# Designing a minibinder against Cyclase, one mutant at a time

The target is Cyclase, and the binder is a 64-residue minibinder.

Target sequence: MDSPYHRYPSGRDIGDLDIDELVLPGVVVDARGLEPYDELGVEVVPSDRELTNRAVLFNFGWDEHWDTEQYRSYPYISDALIDRLIDENVGLVGVDTINVDDHRNPSRPAHSRLLDEEIFIVENLTGLDALHGESFRLFAVPIKASQTAAMPIRAFAELD

Starting binder sequence: MNRRYKIITDLENDKNITIKIFEKDGDLYILIRYKIGDIYIYFLYRYRHSIEKLEFLKELIVKN

Predicted structure:
Amino acid sequence: MDSPYHRYPSGRDIGDLDIDELVLPGVVVDARGLEPYDELGVEVVPSDRELTNRAVLFNFGWDEHWDTEQYRSYPYISDALIDRLIDENVGLVGVDTINVDDHRNPSRPAHSRLLDEEIFIVENLTGLDALHGESFRLFAVPIKASQTAAMPIRAFAELD
Amino acid sequence: MNRRYKIITDLENDKNITIKIFEKDGDLYILIRYKIGDIYIYFLYRYRHSIEKLEFLKELIVKN
Repeated sequence: MDSPYHRYPSGRDIGDLDIDELVLPGVVVDARGLEPYDELGVEVVPSDRELTNRAVLFNFGWDEHWDTEQYRSYPYISDALIDRLIDENVGLVGVDTINVDDHRNPSRPAHSRLLDEEIFIVENLTGLDALHGESFRLFAVPIKASQTAAMPIRAFAELD
Repeated sequence: MNRRYKIITDLENDKNITIKIFEKDGDLYILIRYKIGDIYIYFLYRYRHSIEKLEFLKELIVKN
């Protein structure tokens, strides 16, 4: 079970990371009410919503299933939604599920496509309900503890 | 400067990693403790609101 992470090229350390990229204005998208394994469509985000250089956090409400069997049958984002996130030059994508991709799909399109565009991914978020309608800045702080491609992070929101 | 903070990672289910956030002299300090066996590794960051810069300050390793 993977912790939230930021992918790094092998052999680089925290000094190679521009950690200012991990502090950015955030927006929470309401994705609650889905069934297990539902695919989240692009319509969840209004076409006129500004996403550029923001942390876009999808609140599936799935953190309530943490430490249960149902946590593994999480909803995931669609290809059309990935298209929109890339087109808008989003800085970071966050989810309150264990994985942004459907684990049944070995191609892992969100990981492959978002990370290829240098869009960060944070998974296993909690408590996103409290951020709806709030102006906040996301801090996705890396933990310099390994030379692996997956790095644990801790995230918090700073509210005005 | 009455900023509020909401931790949005699952700290209660990952007891090996904790985070503390505090302000000092207008700067935000972020202290992360990572426990590996008997070893505690502390990472200290500072965010300076005036220049919007996050910087890593120090790492401290403590063995019990």

Every structure and every change in binding described here was computed, not measured in a laboratory.

## 1. Ile8Tyr + Asn13Asp + Lys20Asp + Phe43Tyr

It is Ile8Tyr + Asn13Asp + Lys20Asp + Phe43Tyr whose consequences for binding are reported here: binding was predicted to worsen. In the starting binder, loop residue Ile8 packed against the target's Leu125, Leu128, Leu131, Ala155 and Phe156, and shared backbone hydrogen bonds with Thr126 and Ala155. Tyr8 kept none of this and rested on target Arg154 instead, perhaps because its larger, partly polar side chain suits an apolar pocket poorly. Asp13 lost Asn13's packing on target Trp66. Tyr43 kept its neighbors, Ile143 and Lys144, and gained a hydrogen bond to the backbone of Lys144. Residue 20 had no steady contact either way. The start remained the best design so far.

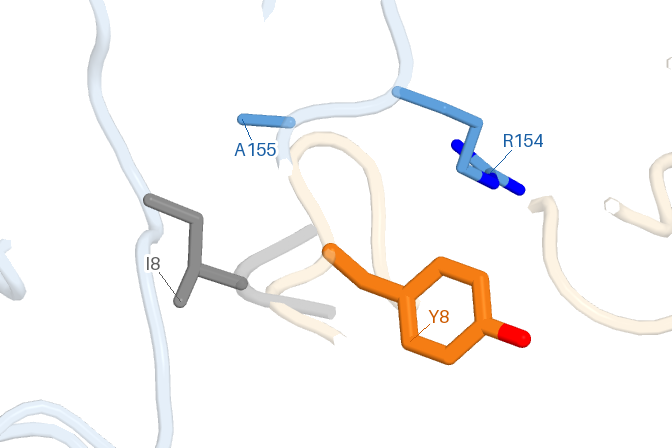
Ile8Tyr in the binder, with the old side chain in gray, the new one in orange and the target's Arg154 and Ala155 in blue. These views use one predicted model apiece and draw its polar contacts as dashes; the discussion ignores those that don't recur across predictions.

## 2. Arg3Tyr + Leu28Ile + Tyr45Trp + Tyr47Phe

In terms of binding the target, Arg3Tyr + Leu28Ile + Tyr45Trp + Tyr47Phe presumably makes the binder far inferior to the best design so far. Before the change, Arg3 packed on target Glu158, and Leu28 on target Phe139 and Phe156. On strand 4, Tyr45 packed on Ile19 and Val141 and hydrogen-bonded to the backbone of Pro142, while Tyr47 packed on Val23 and Phe139. The mutant could not be placed reliably on the target, so there are no new contacts to compare, and no single replacement can be blamed. It was set aside.

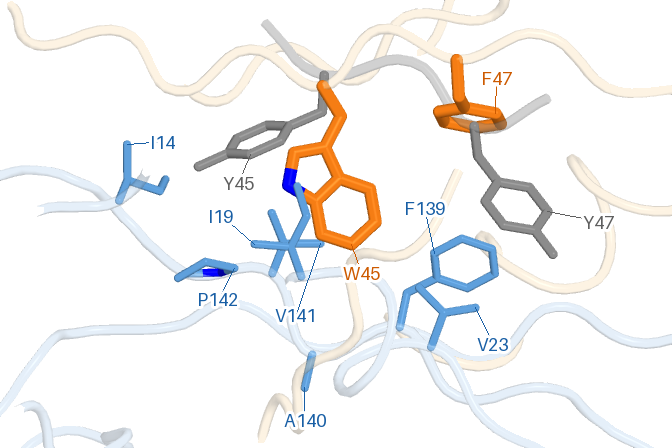
Tyr45Trp and Tyr47Phe in the binder, near the target's Ile19, Val23, Phe139, Val141 and Pro142.

## 3. Arg4Leu + Leu54Tyr

Arg4Leu + Leu54Tyr, applied to this binder, was predicted to yield a much looser binder of the target. Arg4, on strand 1, had formed a salt bridge with target Glu134, along with backbone hydrogen bonds to and packing on Leu159. Leu54, on strand 5, had packed on target Ile19 and Val23. The model gave no dependable pose for the mutant. One possible reason is size: Tyr is bulkier than the Leu that sat against Ile19 and Val23. The starting design was kept.

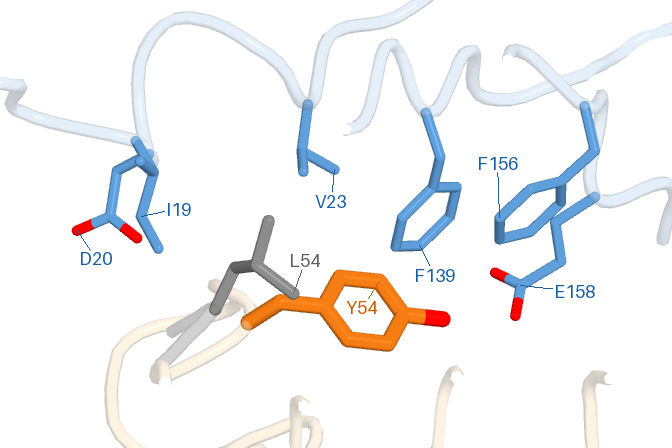
Leu54Tyr in the binder, near the target's Ile19, Asp20, Val23 and Phe139.

## 4. Ile7Trp + Leu28Trp

Predicted affinity annotation (Ile7Trp + Leu28Trp): large decline from the best design so far. Ile7 had made only marginal contact with target Ala155 and Phe156, whereas Leu28, on strand 3, packed firmly on Phe139 and Phe156. With both replaced, the binder's position became uncertain. Trp is much larger than either original residue, so crowding is a plausible cause, though the two positions cannot be separated. Neither replacement was carried forward.

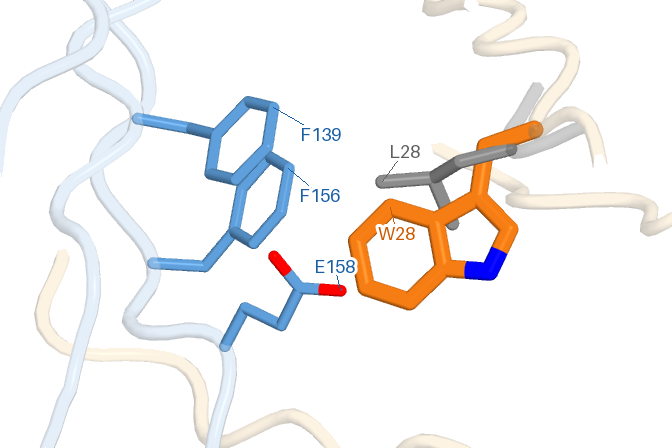
Leu28Trp in the binder, near the target's Phe139, Phe156 and Glu158.

## 5. Ile8Ala + Asn13Tyr

It is Ile8Ala + Asn13Tyr whose consequences for binding are reported here: binding was predicted to worsen. Ala8 kept the backbone hydrogen bonds with target Ala155 but lost those with Thr126, along with all of Ile8's packing. Ala is probably too small to fill the space between the target's leucines and Phe156. Tyr13 still packed on target Trp66. New packing by the binder's Lys6 on Ala130 and Leu159, and by its Phe56 on Lys144, did not make up the difference. The start still stood as the best design so far.

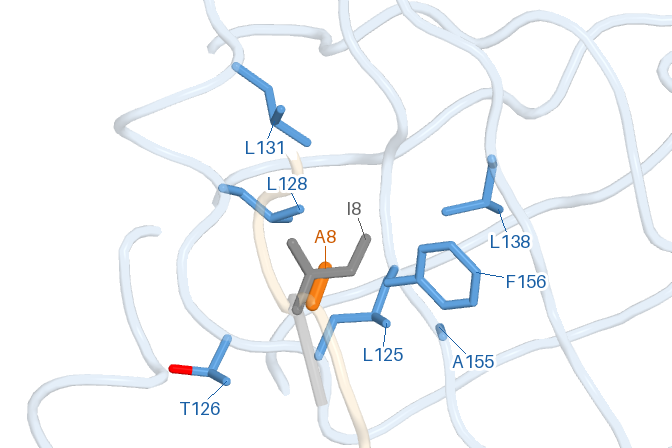
Ile8Ala in the binder, near the target's Leu125, Thr126, Leu128, Leu131, Ala155 and Phe156.

## 6. Tyr5Phe + Ile17Ala

In terms of binding the target, Tyr5Phe + Ile17Ala presumably makes the binder about on par with the best design so far. Phe5 still packed on target Phe156 and Glu158 but lost Tyr5's hydrogen bond to Glu158, as expected without a hydroxyl. Ala17 gave up Ile17's packing on target Ile143 and barely met Arg154, which the binder's Ile32 now covered. The binder's Glu23 also no longer sat close to the like-charged Glu158. These gains and losses may roughly cancel. With no predicted advantage, the mutant was not adopted.

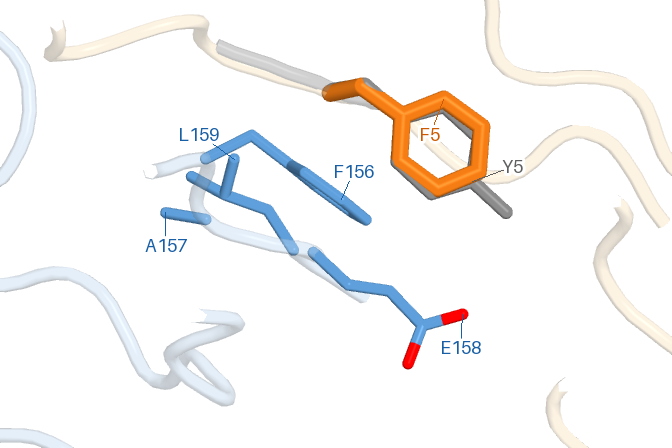
Tyr5Phe in the binder, near the target's Phe156, Ala157, Glu158 and Leu159.

## 7. Leu28Val + Tyr45Met

Leu28Val + Tyr45Met, applied to this binder, was predicted to yield a binder of the target roughly equivalent to the best design so far. The shorter Val28 lost Leu28's packing on target Phe139 and Phe156. Met45 held on to Val141 but gave up Ile19 and the hydrogen bond to the backbone of Pro142. In return, the binder's Lys6 packed on target Ala130 and its Tyr34 on Pro152. The contacts do not fully explain why binding held despite these losses. The starting design was retained.

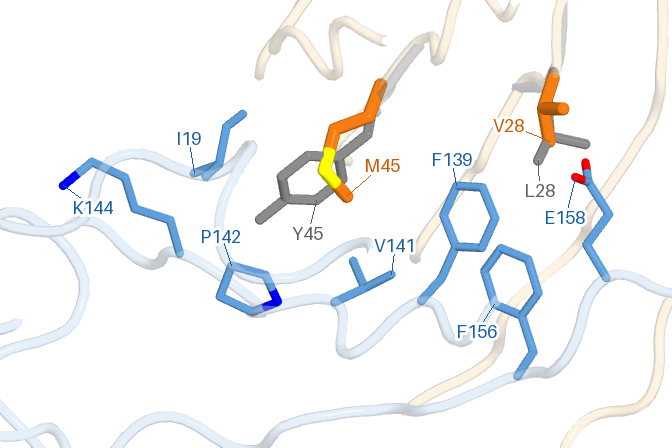
Tyr45Met and Leu28Val in the binder, near the target's Ile19, Phe139, Val141, Pro142 and Phe156.

## 8. Arg4His + Tyr5Phe + Ile19Tyr + Tyr47Leu

Predicted affinity annotation (Arg4His + Tyr5Phe + Ile19Tyr + Tyr47Leu): large decline from the best design so far. The originals had met the target at several points: Arg4 at Glu134 and Leu159, Tyr5 at Phe156 and Glu158, Ile19 at Arg154 and Phe156, and Tyr47 at Val23 and Phe139. The mutant had no trustworthy placement, so its contacts cannot be read. With four replacements across three strands, the cause cannot be assigned. None was kept.

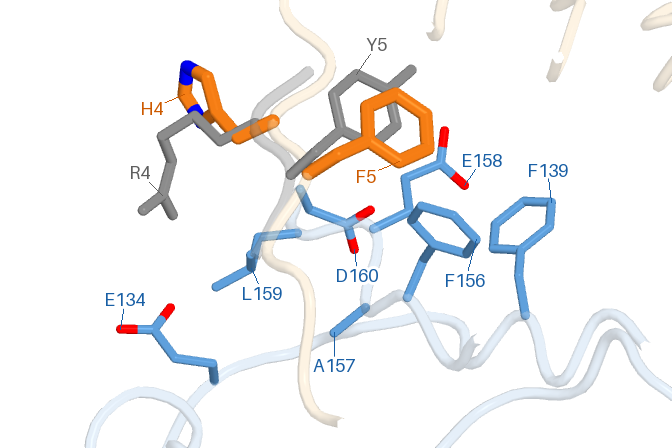
Arg4His and Tyr5Phe in the binder, near the target's Glu134, Phe156, Glu158 and Leu159.

## 9. Ile7Glu + Asn13His + Leu28Met + Leu54Trp

It is Ile7Glu + Asn13His + Leu28Met + Leu54Trp whose consequences for binding are reported here: binding was predicted to worsen greatly. Ile7 had grazed target Ala155 and Phe156, Asn13 had packed on Trp66, Leu28 on Phe139 and Phe156, and Leu54 on Ile19 and Val23. No reliable arrangement emerged for the mutant. A charged Glu7 beside apolar residues and a bulky Trp54 in place of Leu are both plausible contributors, but neither was isolated. The start was again left unchanged.

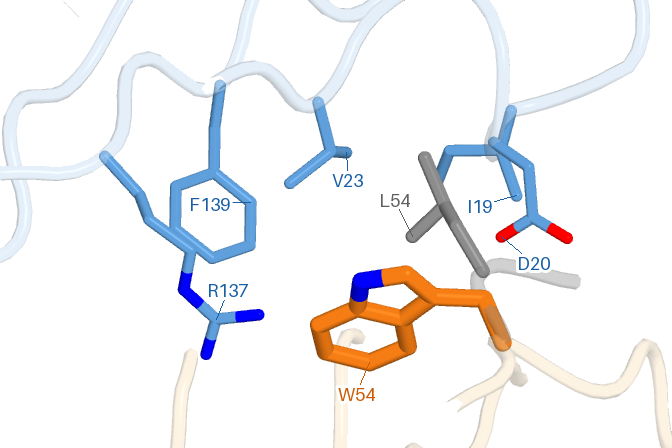
Leu54Trp in the binder, near the target's Ile19, Asp20, Val23, Arg137 and Phe139.

## 10. Arg4Lys + Lys20Tyr

In terms of binding the target, Arg4Lys + Lys20Tyr presumably makes the binder about on par with the best design so far. Lys4 kept the backbone hydrogen bonds with target Leu159 and the packing on it, but the salt bridge with Glu134 was gone. Lys still carries a positive charge near that acid, which may soften the loss. Residue 20 touched nothing steadily before or after. The starting design was not replaced.

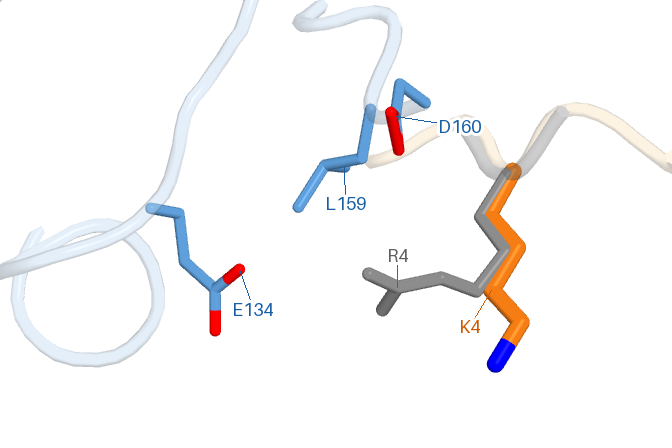
Arg4Lys in the binder, near the target's Glu134, Leu159 and Asp160.

## 11. Asn13Glu + His49Lys

Asn13Glu + His49Lys, applied to this binder, was predicted to yield a looser binder of the target. Glu13 lost Asn13's packing on target Trp66 and found no steady partner. Lys49 exchanged His49's hydrogen bond to and packing on target Glu158 for a salt bridge with the same residue, a sensible pairing of opposite charges. That salt bridge evidently did not rescue the mutant, and the lost contact at Trp66 may be part of the reason. Both replacements were dropped.

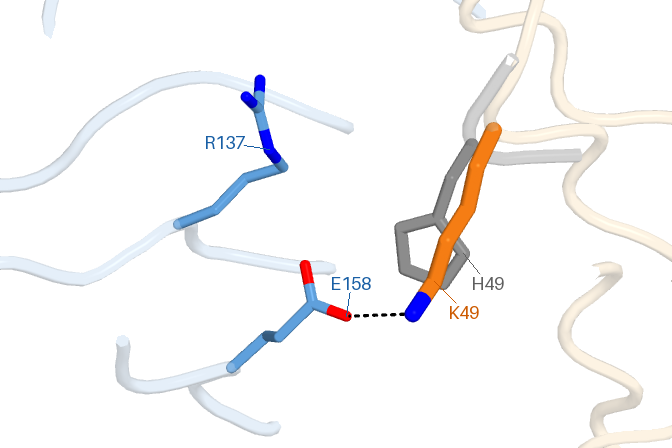
His49Lys in the binder, near the target's Arg137 and Glu158.

## 12. Ile8Gln + Ile21Trp

Predicted affinity annotation (Ile8Gln + Ile21Trp): large decline from the best design so far. Gln8 only skimmed target Thr126, Arg154, Ala155 and Phe156, and lost Ile8's backbone hydrogen bonds. A polar amide is probably a poor match for that apolar pocket. Trp21 still packed on target Phe156. Strand 1 was disturbed too: Arg4 lost its salt bridge with Glu134, and the backbone pairing with Leu159 passed from Arg4 to Tyr5. The starting design carried on.

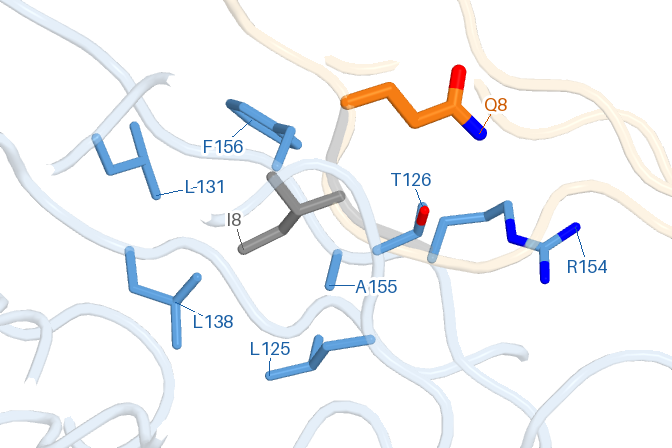
Ile8Gln in the binder, near the target's Leu125, Thr126, Leu131, Ala155 and Phe156.

## 13. Leu11Asn + Phe43Leu + Tyr45Leu + Glu55Asp

It is Leu11Asn + Phe43Leu + Tyr45Leu + Glu55Asp whose consequences for binding are reported here: binding was predicted to worsen greatly. Leu43 lost Phe43's packing on target Ile143 and Lys144. Leu45 barely met Ile19, losing Val141 and the hydrogen bond to the backbone of Pro142. Asn11 likewise only brushed Arg154, while residue 55 changed little. Removing two aromatic side chains from strand 4 together probably cost much of the contact there. A new hydrogen bond from the binder's Tyr47 to target Arg137 did not compensate. Nothing was carried forward.

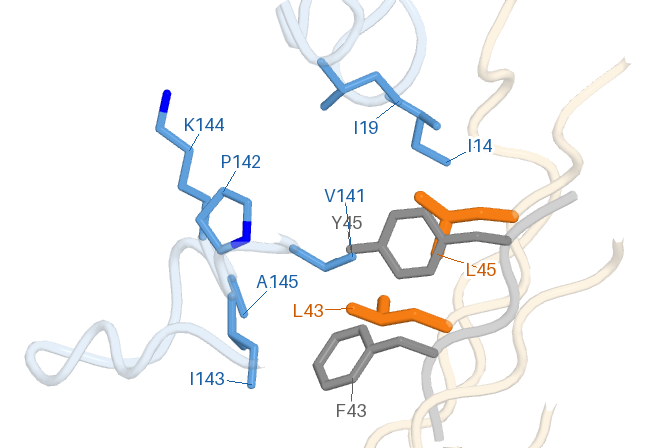
Tyr45Leu and Phe43Leu in the binder, near the target's Ile19, Val141, Pro142, Ile143 and Lys144.

## 14. Ile8Lys + Ile21Val + Tyr45Phe + Glu52Lys

In terms of binding the target, Ile8Lys + Ile21Val + Tyr45Phe + Glu52Lys presumably makes the binder far inferior to the best design so far. Ile8 had filled the apolar pocket, Ile21 had packed on target Phe156, Tyr45 had bridged Ile19, Val141 and Pro142, and Glu52 had lain near Asp20 and Arg137. The mutant's pose could not be trusted. A charged Lys8 facing the target's leucines is a likely contributor, though not a proven one. The start remained in place.

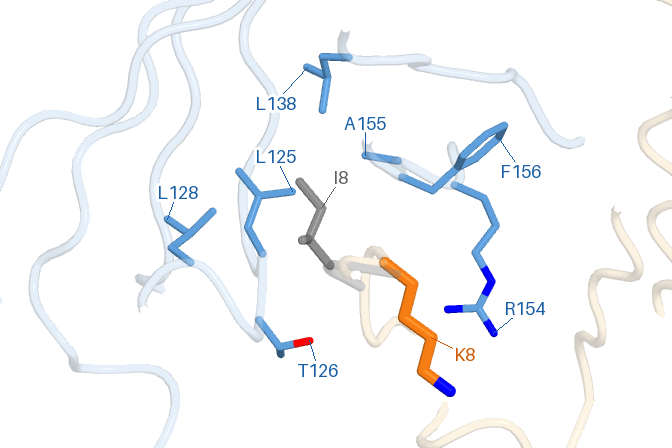
Ile8Lys in the binder, near the target's Leu125, Thr126, Leu128, Ala155 and Phe156.

## 15. Asn13Arg + Ile17Leu

Asn13Arg + Ile17Leu, applied to this binder, was predicted to yield a tighter binder of the target. Arg13 still packed on target Trp66 and added a side-chain hydrogen bond to the backbone of Asp63, which the longer Arg may reach more easily than Asn. Leu17 exchanged target Ile143 for Pro152, kept Arg154, and gained a hydrogen bond from its own backbone to Arg154. The binder's Asp14 lost its salt bridge with Arg154. Both replacements were carried forward in the new best design so far.

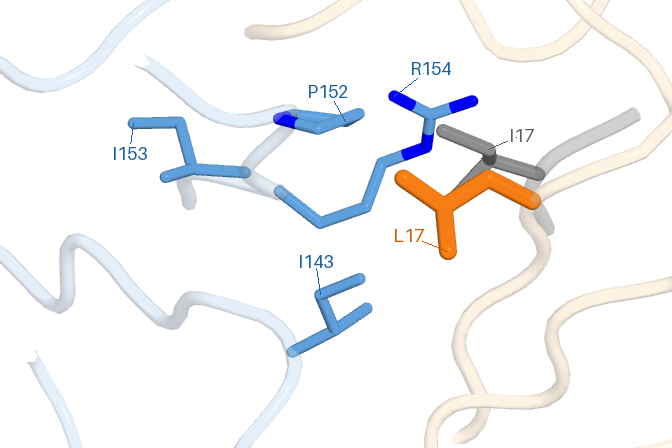
Ile17Leu in the binder, near the target's Ile143, Pro152, Ile153 and Arg154.

## 16. Ile8Leu + Leu11Asp + Ile39Tyr + Glu52Asn

Predicted affinity annotation (Ile8Leu + Leu11Asp + Ile39Tyr + Glu52Asn): improvement over the best design so far. Leu8 kept the backbone hydrogen bonds and most of the pocket, trading target Leu125 for Ala157. Asp11 replaced Leu11's packing on target Arg154 with a salt bridge, a natural match of opposite charges that may have helped. Asn52 had a hydrogen bond to Arg137 where Glu52 had a salt bridge, and Tyr39 made no steady contact. Elsewhere, the binder's Arg3 gained a salt bridge with Glu158. All four replacements were kept, without showing which mattered most.

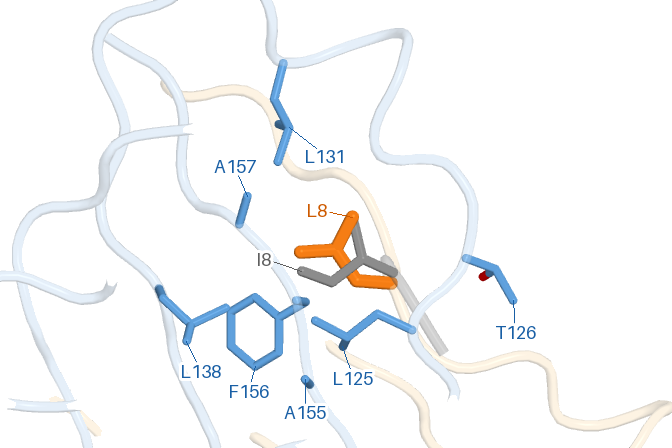
Ile8Leu in the binder, near the target's Leu125, Leu131, Ala155, Phe156 and Ala157.

## 17. Ile19Leu + Ile21Leu

It is Ile19Leu + Ile21Leu whose consequences for binding are reported here: binding was predicted to improve. Both positions lie on strand 2. Leu19 kept its packing on target Arg154 but lost Phe156, which Leu21 still covered. The binder's Arg3 lost its contacts with Glu158, and its Lys6 lost Gly127. The listed contacts therefore do not explain the gain. Both leucines joined the best design so far.

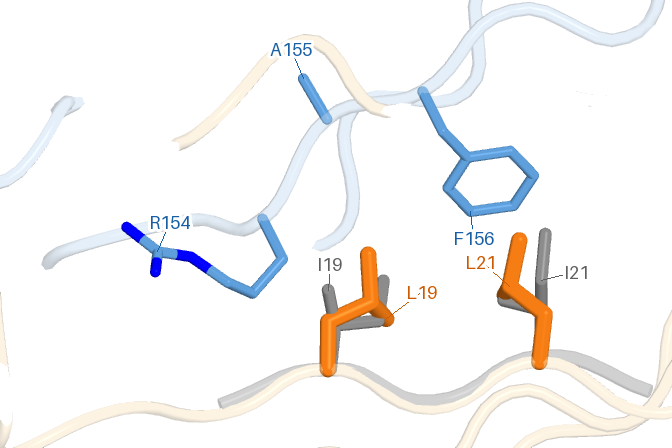
Ile19Leu and Ile21Leu in the binder, near the target's Arg154, Ala155 and Phe156.

## 18. Leu8Ile + Ile32Tyr

In terms of binding the target, Leu8Ile + Ile32Tyr presumably makes the binder inferior to the best design so far. Ile8 regained target Leu125 but lost Phe156, with its backbone hydrogen bonds intact. Tyr32 kept Ile32's packing on target Val141 and Arg154 and added side-chain hydrogen bonds to the backbone of both. Meanwhile, the binder's Thr9 lost its hydrogen bonds with Arg154 and Ala155. The contacts point both ways and do not settle the cause. Leu8 and Ile32 stayed.

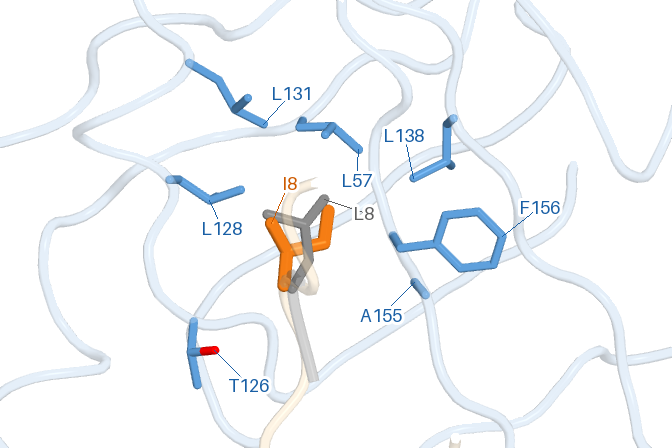
Leu8Ile in the binder, near the target's Thr126, Leu128, Leu131, Ala155 and Phe156.

## 19. Lys6Val + Ile30Val

Lys6Val + Ile30Val, applied to this binder, was predicted to yield a tighter binder of the target. On strand 1, Val6 kept the backbone hydrogen bonds with target Ala157 and the packing on Ala130 and Leu131, and added Leu159. An apolar side chain probably suits these neighbors better than a charged Lys. Val30 kept Ile30's contacts with target Val141 and Phe156. The binder's Asn52 lost its hydrogen bond to Arg137. Both replacements were carried forward.

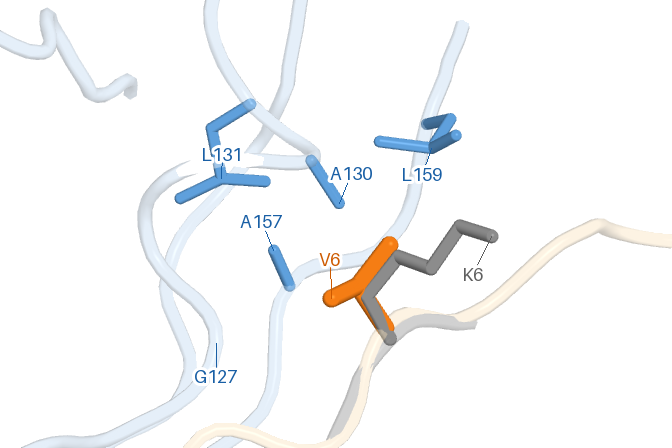
Lys6Val in the binder, near the target's Ala130, Leu131, Ala157 and Leu159.

## The final design

This last mutant is the best design overall, and its binding was predicted to be far better than that of the start.

Final binder sequence: MNRRYVILTDDERDKNLTLKLFEKDGDLYVLIRYKIGDYYIYFLYRYRHSINKLEFLKELIVKN

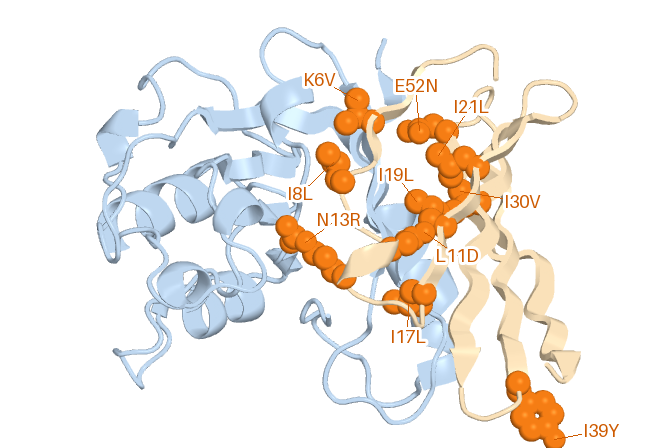
The whole final complex, with the target in pale blue, the binder in pale orange and the side chains that differ from the start as orange spheres.

## What this target wants from a binder

The predictions favor a medium-sized aliphatic residue at binder position 8, facing the target's Leu128, Leu131 and Ala155. Tyr, Ala, Gln and Lys there all appeared in weaker mutants. Leu may be preferable to Ile, but other replacements accompanied both swaps. Apolar residues also look suitable at positions 6, 17, 19, 21 and 30, where the final design has Val6, Leu17, Leu19, Leu21 and Val30.

Charge seems useful around the edges. Asp11 can pair with target Arg154, and Arg13 can pack on Trp66 while reaching the backbone of Asp63; Asp or Glu at position 13 came with weaker predicted binding. At position 4, a positive residue is the safer choice: Lys was tolerated alongside Lys20Tyr, while Leu and His appeared in mutants that fared far worse.

Leu54 and the aromatic residues Phe43, Tyr45 and Tyr47 are best left alone, with caution. Tyr or Trp at 54 and most changes at 45 accompanied large predicted losses, although Met45 was tolerated together with Val28. Leu28 is also a sensible default, since Ile, Trp and Met there occurred only in mutants that fared far worse. Above all, the predictions advise against polar or charged groups in the pocket at position 8, and against oversized rings where Leu28 and Leu54 sit. Because every mutant combined replacements, these remain tendencies, not isolated effects.